Mutating a nanobody against an antibiotic biosynthesis monooxygenase

Target, the monooxygenase from Hyphomicrobiales (possibly one domain of it): MSEKEHEQTGPIFAAIRRGKVKPGTAEEFAARVKAGALPAMKKMDGFKAYFLVAGAEDTIIAVSLFTNKAVAETSTQTLMPWIKENLGPLLASPTEAIDGEVIVSDTA

Starting nanobody: QVQLVESGGGLVQAGGSLRLSCAASGSGFSIIVMGWYRQAPGKQRELVAVINLGGKTKYADSVEGRSTISSDNAKNTVYLQLSSLKPEDTAVYYCNAEALRLRGPIELLDYWGQGTQVTVSS

In silico complex, binder last:
């Protein structure tokens, strides 16, 4: 089974959104993601992982991992109406999109 | 609310083909997955084929190689091409959509069409 032991995980594309939530709304933001966006993304072929990071000063960073850019774009286009209606009200400002190929990945 | 309208069913001879269509309409939802299920008399409803917005398809073993699901996302329409039809394919075929509600309680919901009858004669 040596060839399976050298198997690559395959390409990963990251769709990253960075922004700020309104004060006191990070917990509700996370709850809405867990109830809506995350179940929907898990139905999309090529979805690999999701991380929602809370930073200092009401910073929120959403990291979505996909097998390729096309799946990431389809996921974004599909979910944008829902995000606008359900997450938008909790944001203090529009988010910044930072997308790219993952060039190093490892898990412990 | 999502409304699903199936068409294309009917009577066909064994070995024949049919193309089923399902058009989704309505507002207030984001549709995530669409597909086809079928229910023969006296049997439970079973998966036939599904397609997600990424274009990935999944087929039941019983129709694999004899069916093709496709979508026209601009029209919110999915198609099921059935070929080499057998009497065992006789059933009511239902369109399904899994959709995320935009407003109100947050949940992923299943919507079903009224069904279209497919009858395959020997």
């Amino acid at each position: 089974m040596s060839e399976k032991e050298h198997e690559q995980t395959g390409p990963i594309f990251a769709a990253i959104r960075r922004g700020k939530v309104k004060p006191g709304t990070a917990e509700e933001f996370a709850a809405r993601v867990k109830a809506g966006a995350l179940p929907a993304m898990k139905k999309m072929d090529g979805f690999k992982a999701y991380f929602l990071v809370a930073g200092a000063e009401d910073t929120i960073i959403a990291v979505s991992l996909f097998t390729n850019k096309a799946v990431a774009e389809t996921s974004t286009q599909t979910l944008m109406p829902w995000i606008k209606e359900n997450l938008g009200p909790l944001l203090a400002s529009p988010t910044e999109a930072i997308d790219g190929e993952v060039i190093v990945s490892d898990t412990a | 609310q999502v409304q699903l309208v199936e068409s294309g069913g009917g009577l066909v001879q064994a070995g024949g083909s049919l193309r089923l269509s399902c058009a989704a309409s309505g507002s207030g939802f984001s549709i995530i997955v669409m597909g086809w299920y079928r229910q023969a008399p006296g049997k439970q409803r079973e998966l036939v084929a599904v397609i997600n917005l990424g274009g990935k398809t999944k087929y039941a073993d019983s129709v694999e190689g004899r069916s093709t699901i496709s979508s026209d996302n601009a029209k919110n329409t999915v198609y099921l091409q059935l070929s080499s039809l057998k009497p065992e394919d006789t059933a009511v075929y239902y369109c399904n959509a899994e959709a995320l509600r935009l407003r109100g309680p947050i949940e992923l919901l299943d919507y079903w069409g009224q069904g279209t009858q497919v009858t395959v004669s020997s």

The site is mostly helical. One stretch of the target supplies Arg32, Ala35, Gly36, Pro39, Ala40 and Lys43, followed by Met44 and Asp45 in a loop. Another supplies Thr74, Ser75, Thr78, Leu79, Pro81, Trp82, Glu85 and Asn86. The nanobody meets them with all three CDRs.

Every structure and binding effect here is computed rather than measured. Numbering is sequential along each chain and follows no antibody scheme. Mutations are always in the nanobody, and the residues they touch belong to the target. Each mutant is made from and compared with the current lead, initially the starting nanobody.

The first mutant is Arg101→Lys, in CDR3, where the arginine hydrogen-bonds through its backbone to the target's Trp82. It is a poorer predicted binder and is set aside. No reliable pose emerges. Lysine keeps both the charge and the backbone groups, so the contacts do not explain the loss.

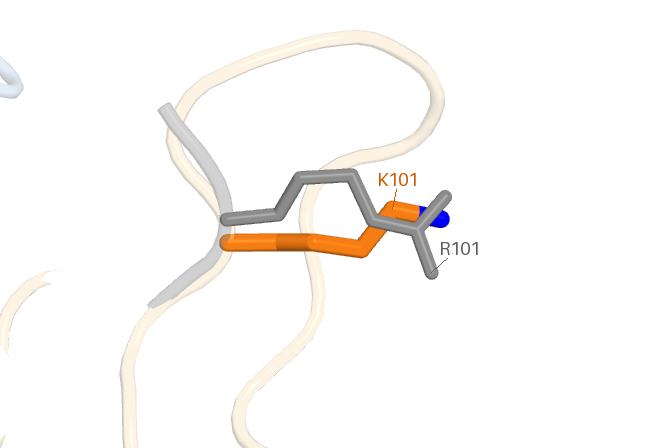
Arg101→Lys, with the old side chain gray and the new one orange; target residues, blue in these close-ups, are too distant to appear here. In every panel, a dashed line is a polar contact in that particular model; the text counts only contacts that most of the models share.

Ser30→Ile + Val33→Ile changes CDR1, where the serine hydrogen-bonds to the backbone of Thr78 and the valine rests against Lys43. The calculation strongly disfavors the pair, and it is dropped. The complex cannot be placed with confidence. One mutation removes a hydroxyl and the other adds bulk beside Lys43, but their effects cannot be separated here.

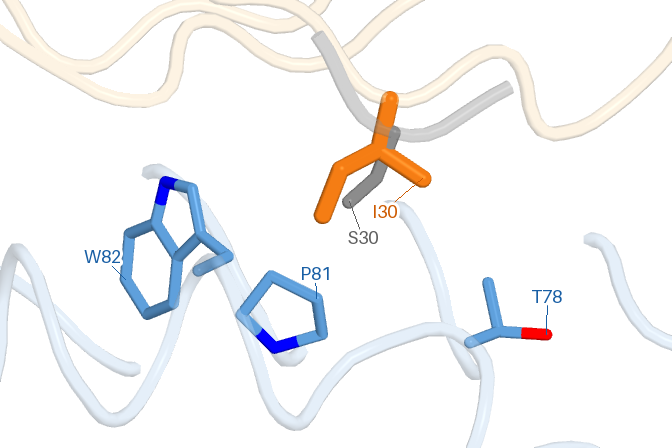
Ser30→Ile beside the target's Thr78, Pro81 and Trp82.

Arg101→Pro + Glu107→Gly replaces the arginine whose backbone bonds to Trp82, along with a CDR3 glutamate that has no steady target contact. This is predicted to strengthen binding and becomes the current lead. Pro101 only grazes Trp82, Gly107 brushes Ala35 and Gly36, and the nanobody's Arg103 now lies against its salt-bridge partner, Glu85. Proline restricts a backbone and glycine frees it, so the loop may settle better, though neither mutation can be credited alone.

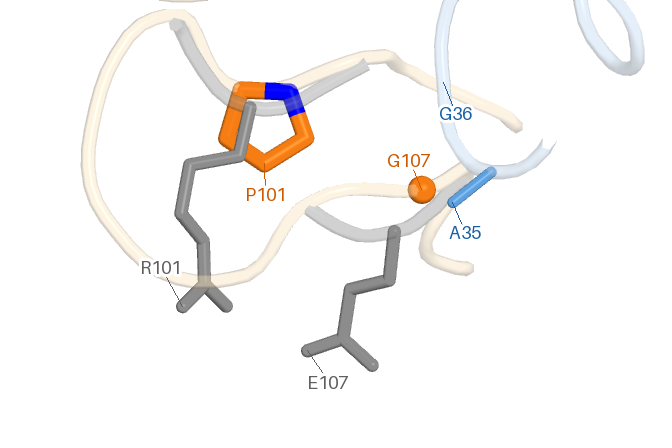
Arg101→Pro + Glu107→Gly, with the target's Ala35 and Gly36.

Next is Glu98→Asp + Arg103→Gly + Gly107→Arg. In CDR3, Glu98 forms a salt bridge with Lys43, Arg103 forms one with Glu85, and Gly107 sits lightly against Ala35 and Gly36. The mutant is a much poorer predicted binder and is not kept. It has no dependable pose. Shortening one salt-bridge partner, deleting the other and putting a long side chain near the helix could each contribute.

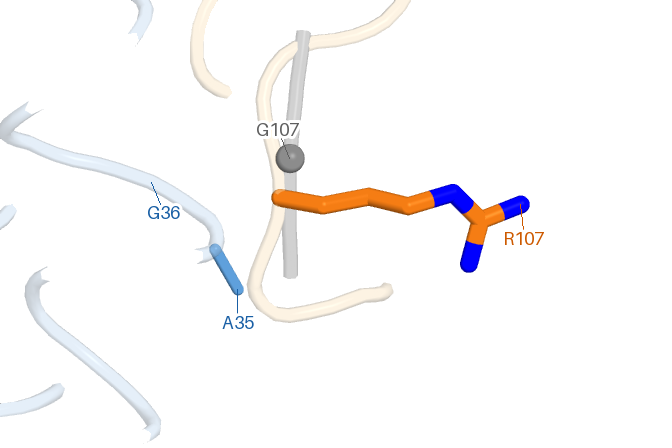
Gly107→Arg near the target's Ala35 and Gly36.

Ser30→Asp + Ile31→Glu puts acids in CDR1, where the serine bonds to the Thr78 backbone and the isoleucine just reaches the same residue. Binding is predicted to weaken sharply, so the current lead stands. Asp30 makes only glancing contact with Thr78, and Glu31 has no steady partner. Carboxylates are costly to pull out of water, and these apparently find nothing to compensate.

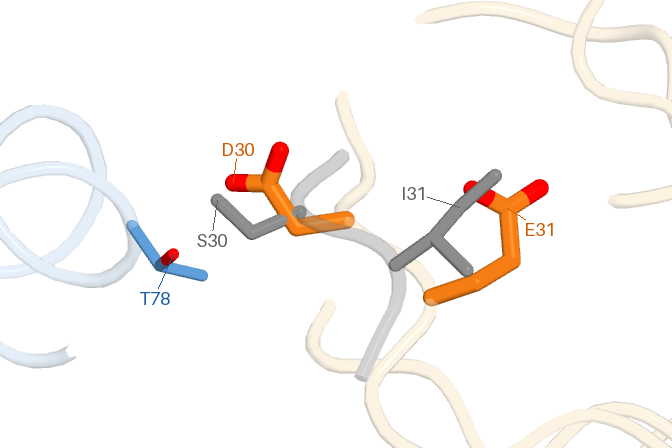
Ser30→Asp + Ile31→Glu beside the target's Thr78.

Asn52→Asp + Leu53→Phe + Lys56→Tyr reworks CDR2. The asparagine hydrogen-bonds to the backbone of Lys43, the leucine lies on Thr78, and the lysine lies on Asp45. The calculation favors this mutant, which takes over as the current lead. Asp52 bonds to the backbone of Asp45 instead, Phe53 covers both Thr74 and Thr78, and Tyr56 stays against Asp45. Elsewhere the nanobody's Glu98 settles against Lys43 and its Leu100 reaches Ala40, while its Ile32 and Val33 leave Lys43. The broader ring and the relocated hydrogen bond are both plausible sources of the gain.

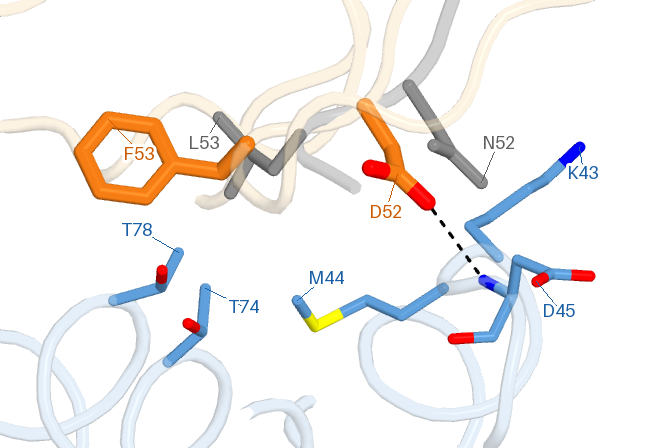
Asn52→Asp and Leu53→Phe among the target's Lys43, Met44, Asp45, Thr74 and Thr78.

Phe53→Leu + Leu100→Phe exchanges the ring on Thr74 and Thr78 with the CDR3 leucine that nestles against Gly36, Ala40 and Trp82. The exchange is heavily disfavored by the calculation and is discarded. No trustworthy pose is found. Earlier designs docked with Leu53, so crowding by Phe100 between the helices is a reasonable suspicion, though it is not tested alone.

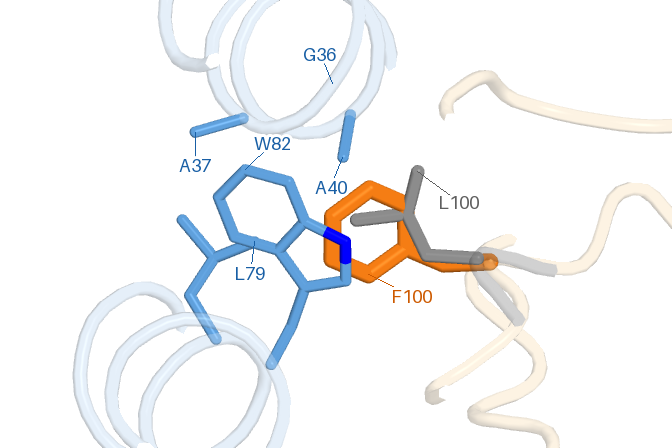
Leu100→Phe among the target's Gly36, Ala40, Leu79 and Trp82.

Leu100→Val shortens that same side chain on Gly36, Ala40 and Trp82. It is predicted to weaken binding, and leucine stays. Valine keeps only the Trp82 contact, and the nanobody's Phe53 also slips off Thr78. The position seems to need leucine's particular reach and shape to span the two helices.

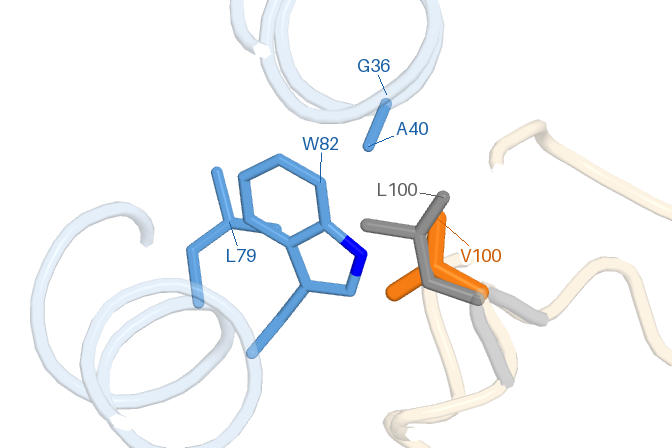
Leu100→Val with the target's Gly36, Ala40, Leu79 and Trp82.

Leu102→Lys alters a CDR3 residue that lies on Pro81 and Trp82 and hydrogen-bonds through its backbone to Asn86. The result is a poorer predicted binder, which is not carried forward. Lysine keeps the backbone bond but leaves the two rings for Glu85. The nanobody's Ser30 gains packing on Thr78, while its Leu100 loses Ala40. Lying near an acid probably does not repay the lost nonpolar cover.

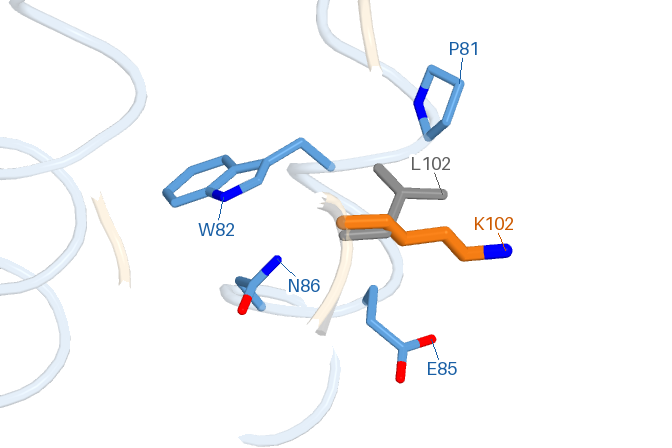
Leu102→Lys beside the target's Pro81, Trp82, Glu85 and Asn86.

In Tyr56→Trp + Leu100→Thr, the outgoing tyrosine rests on Asp45 and the leucine on Gly36, Ala40 and Trp82. Predicted binding weakens greatly, leaving the current lead in place. The pose is too uncertain to read. Threonine is as short as valine and more polar, which probably suits this spot badly, but the larger ring at 56 may share the blame.

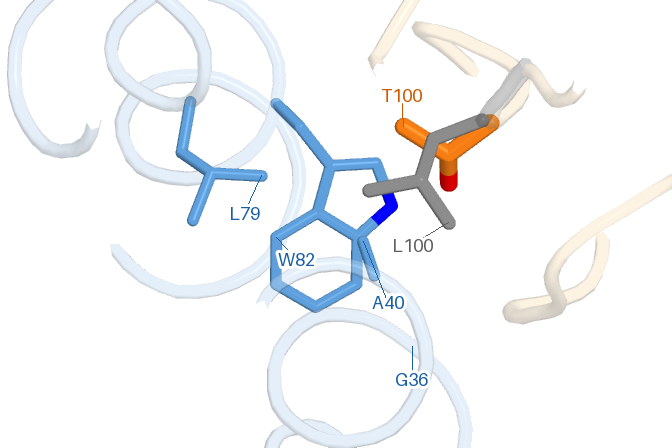
Leu100→Thr among the target's Gly36, Ala40, Leu79 and Trp82.

Phe53→Leu + Ile106→Ser + Leu108→Gly shrinks the ring on Thr74 and Thr78 together with CDR3 side chains, Ile106 on Arg32 and Ala35, and Leu108 on Pro39 and Lys43. This is a far poorer predicted binder and is abandoned. It yields no convincing pose, plausibly because so much nonpolar surface disappears at once.

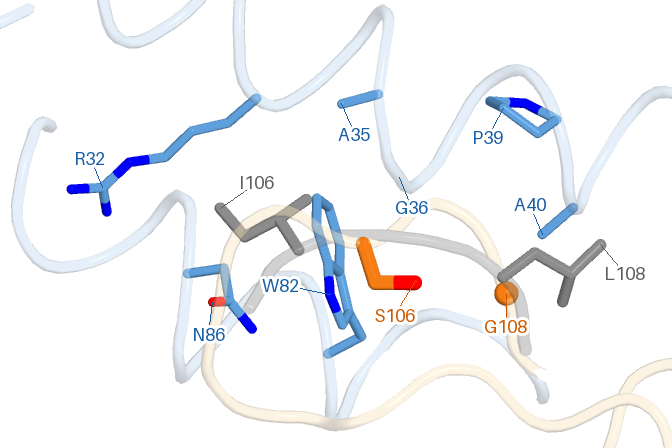
Ile106→Ser and Leu108→Gly laid onto the earlier design's pose, near the target's Arg32, Ala35, Pro39 and Ala40.

Ile106→Phe puts a ring in place of the isoleucine on Arg32 and Ala35. The calculation disfavors it by a wide margin, so isoleucine remains. Phenylalanine loses Arg32 and scarcely meets Ala35, and the nanobody's Leu100 comes off Ala40. Being hydrophobic is apparently not enough here, and isoleucine's compact, branched shape may be what fits the helix.

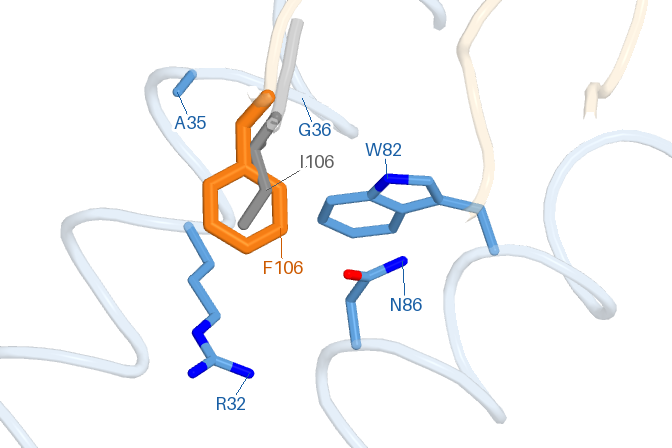
Ile106→Phe with the target's Arg32, Ala35, Gly36 and Trp82.

Gly54→Arg adds a long side chain in CDR2, where glycine only skims Met44 and Thr74. Predicted binding is essentially unchanged, and the mutation is not adopted. Arginine lies along Val71 and Thr74 and hydrogen-bonds to the latter. The nanobody's Phe53 gains Met44 and Ser75, and its Leu108 gains Ala40. The cost of ordering a flexible, charged side chain may cancel these additions.

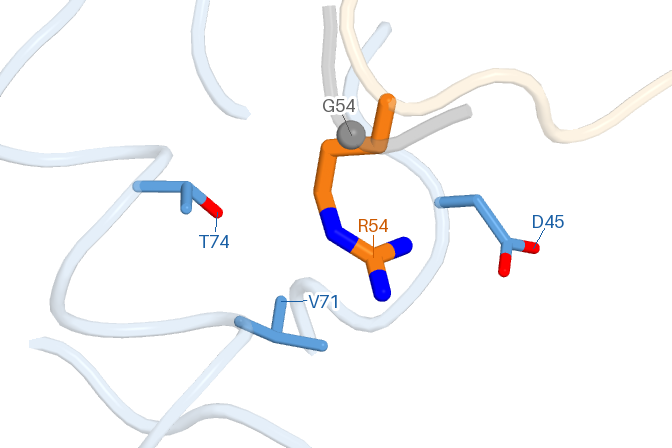
Gly54→Arg near the target's Asp45, Val71 and Thr74.

Phe53→Ile + Tyr56→Arg + Arg103→Leu replaces the ring on Thr74 and Thr78, the tyrosine on Asp45, and the arginine paired with Glu85. The combination is predicted to weaken binding and is passed over. Ile53 touches Met44 in place of the threonines, and Leu103 still lies on Glu85 but cannot pair with its charge. Arg56 forms a salt bridge with Asp45, and the nanobody's Val33 returns to Lys43. These gains seem not to make up for what is lost at 53 and 103.

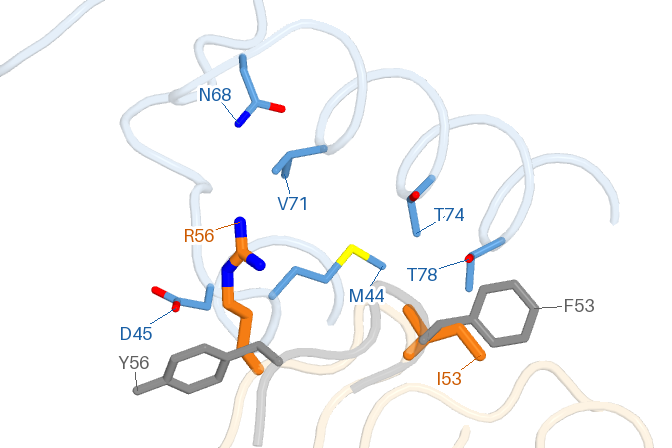
Phe53→Ile and Tyr56→Arg with the target's Met44, Asp45, Thr74 and Thr78.

Gly54→Arg + Leu108→Lys changes the glycine near Met44 and Thr74 and the leucine on Pro39 and Lys43. It is strongly disfavored by the calculation and goes no further. No pose can be trusted. Because Arg54 alone was neutral, Lys108 is the likely cause, bringing a positive charge onto a nonpolar patch beside the target's own Lys43.

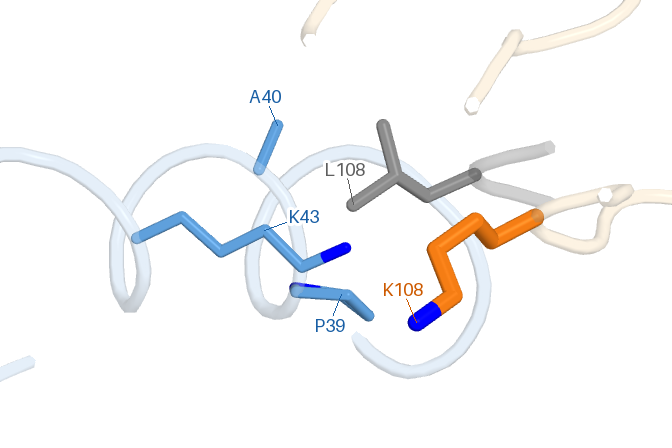
Leu108→Lys beside the target's Pro39, Ala40 and Lys43.

Ser30→Ile is now made alone, removing the serine's hydrogen bond to the Thr78 backbone. The mutant is a better predicted binder and becomes the current lead. Isoleucine lies across Thr78, Pro81 and Trp82. The nanobody's Ile32 and Val33 regain Lys43 and its Phe53 reaches Met44, although its Leu100 loses Ala40. Covering this largely nonpolar patch appears worth more than the hydrogen bond. That casts suspicion on Val33→Ile in the earlier pair, though the surrounding design has changed since.

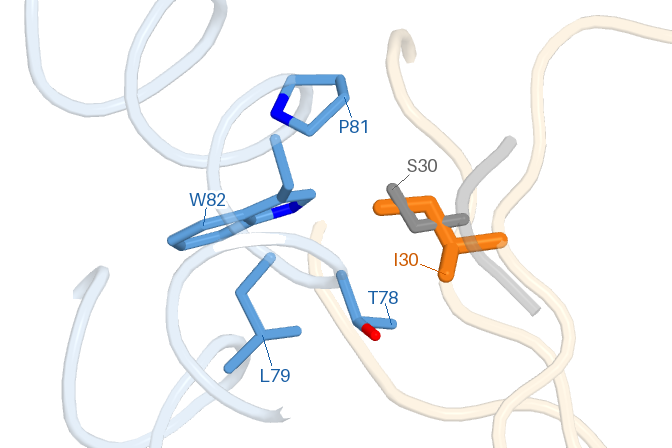
Ser30→Ile with the target's Thr78, Leu79, Pro81 and Trp82.

Tyr56→Lys + Leu102→Lys + Ile106→Leu changes the residues lying on Asp45, on Pro81 and Trp82, and on Arg32 and Ala35, respectively. The calculation disfavors it, and the current lead holds. Lys56 stays on Asp45, Lys102 keeps Pro81 and the backbone bond to Asn86 but loses Trp82, and Leu106 has no lasting contact. The loss fits the earlier single mutants at 102 and 106, without showing which matters more.

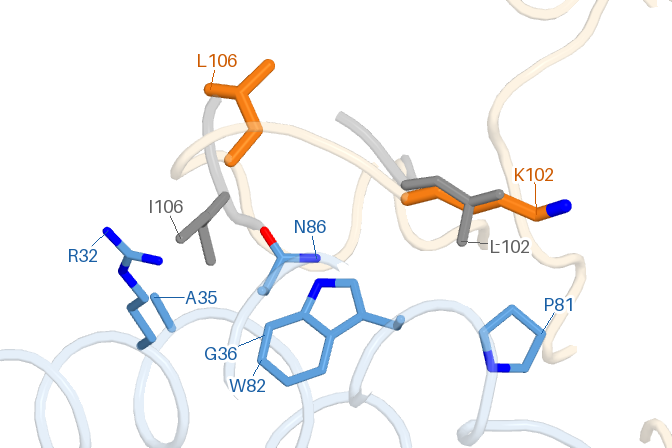
Leu102→Lys and Ile106→Leu near the target's Arg32, Ala35, Pro81, Trp82 and Asn86.

Tyr56→Gly removes the side chain resting on Asp45. This is predicted to strengthen binding, and it is kept as the current lead. Glycine hardly touches Asp45, while the nanobody's Leu108 gains Ala40 and its Ile30 lets go of Pro81. These small shifts do not explain the gain. Glycine may ease the CDR2 turn or leave the target's acid better exposed to water.

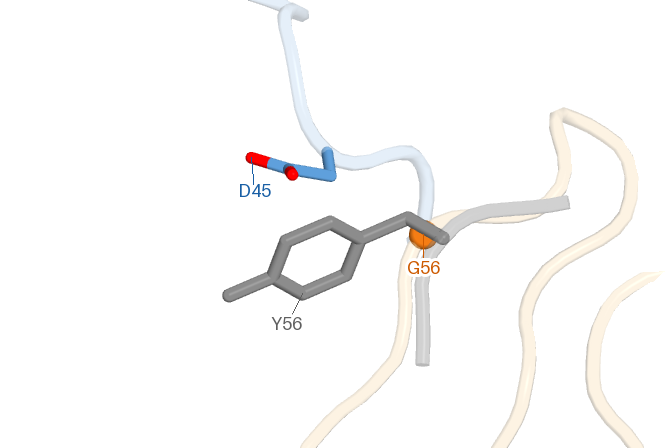
Tyr56→Gly beside the target's Asp45.

That mutant is the best design overall, a far better predicted binder than the start, with a confidently modelled interface. Relative to the start it carries Ser30→Ile + Asn52→Asp + Leu53→Phe + Lys56→Gly + Arg101→Pro + Glu107→Gly.

Final nanobody: QVQLVESGGGLVQAGGSLRLSCAASGSGFIIIVMGWYRQAPGKQRELVAVIDFGGGTKYADSVEGRSTISSDNAKNTVYLQLSSLKPEDTAVYYCNAEALPLRGPIGLLDYWGQGTQVTVSS

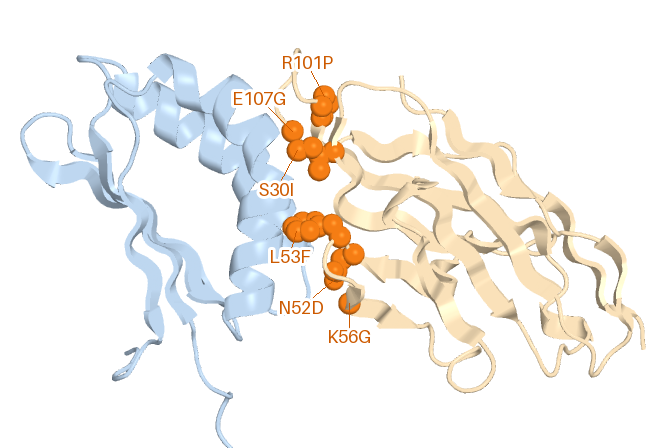
The final complex, with the target pale blue, the nanobody pale orange and side chains that differ from the start as orange spheres.

Against this target, the predictions favor closely fitted nonpolar side chains along both helical stretches. The target's Trp82 is central, covered by the nanobody's Ile30, Leu100 and Leu102. The nanobody's Ile106 and Leu108 follow the other helix from Arg32 to Lys43, its Ile32 and Val33 also meet Lys43, and its Phe53 spreads over Met44, Thr74, Ser75 and Thr78. Single mutants support isoleucine at 30 and 106 and leucine at 100 and 102, while the case for Phe53 and Leu108 rests on combinations.

The favored designs also keep salt bridges from the nanobody's Glu98 and Arg103 to the target's Lys43 and Glu85. The nanobody's Asp52 hydrogen-bonds to the Asp45 backbone, and the backbones of its Pro101 and Leu102 bond to Trp82 and Asn86. Glycine is preferred to tyrosine at 56, and Pro101 with Gly107 is favored as a pair.

The predictions argue against acids at nanobody positions 30 and 31 together, lysine at 101, 102 and probably 108, a shorter or bulkier residue at 100, and a ring at 106. Extra contacts, such as those of arginine at 54, need not improve predicted binding.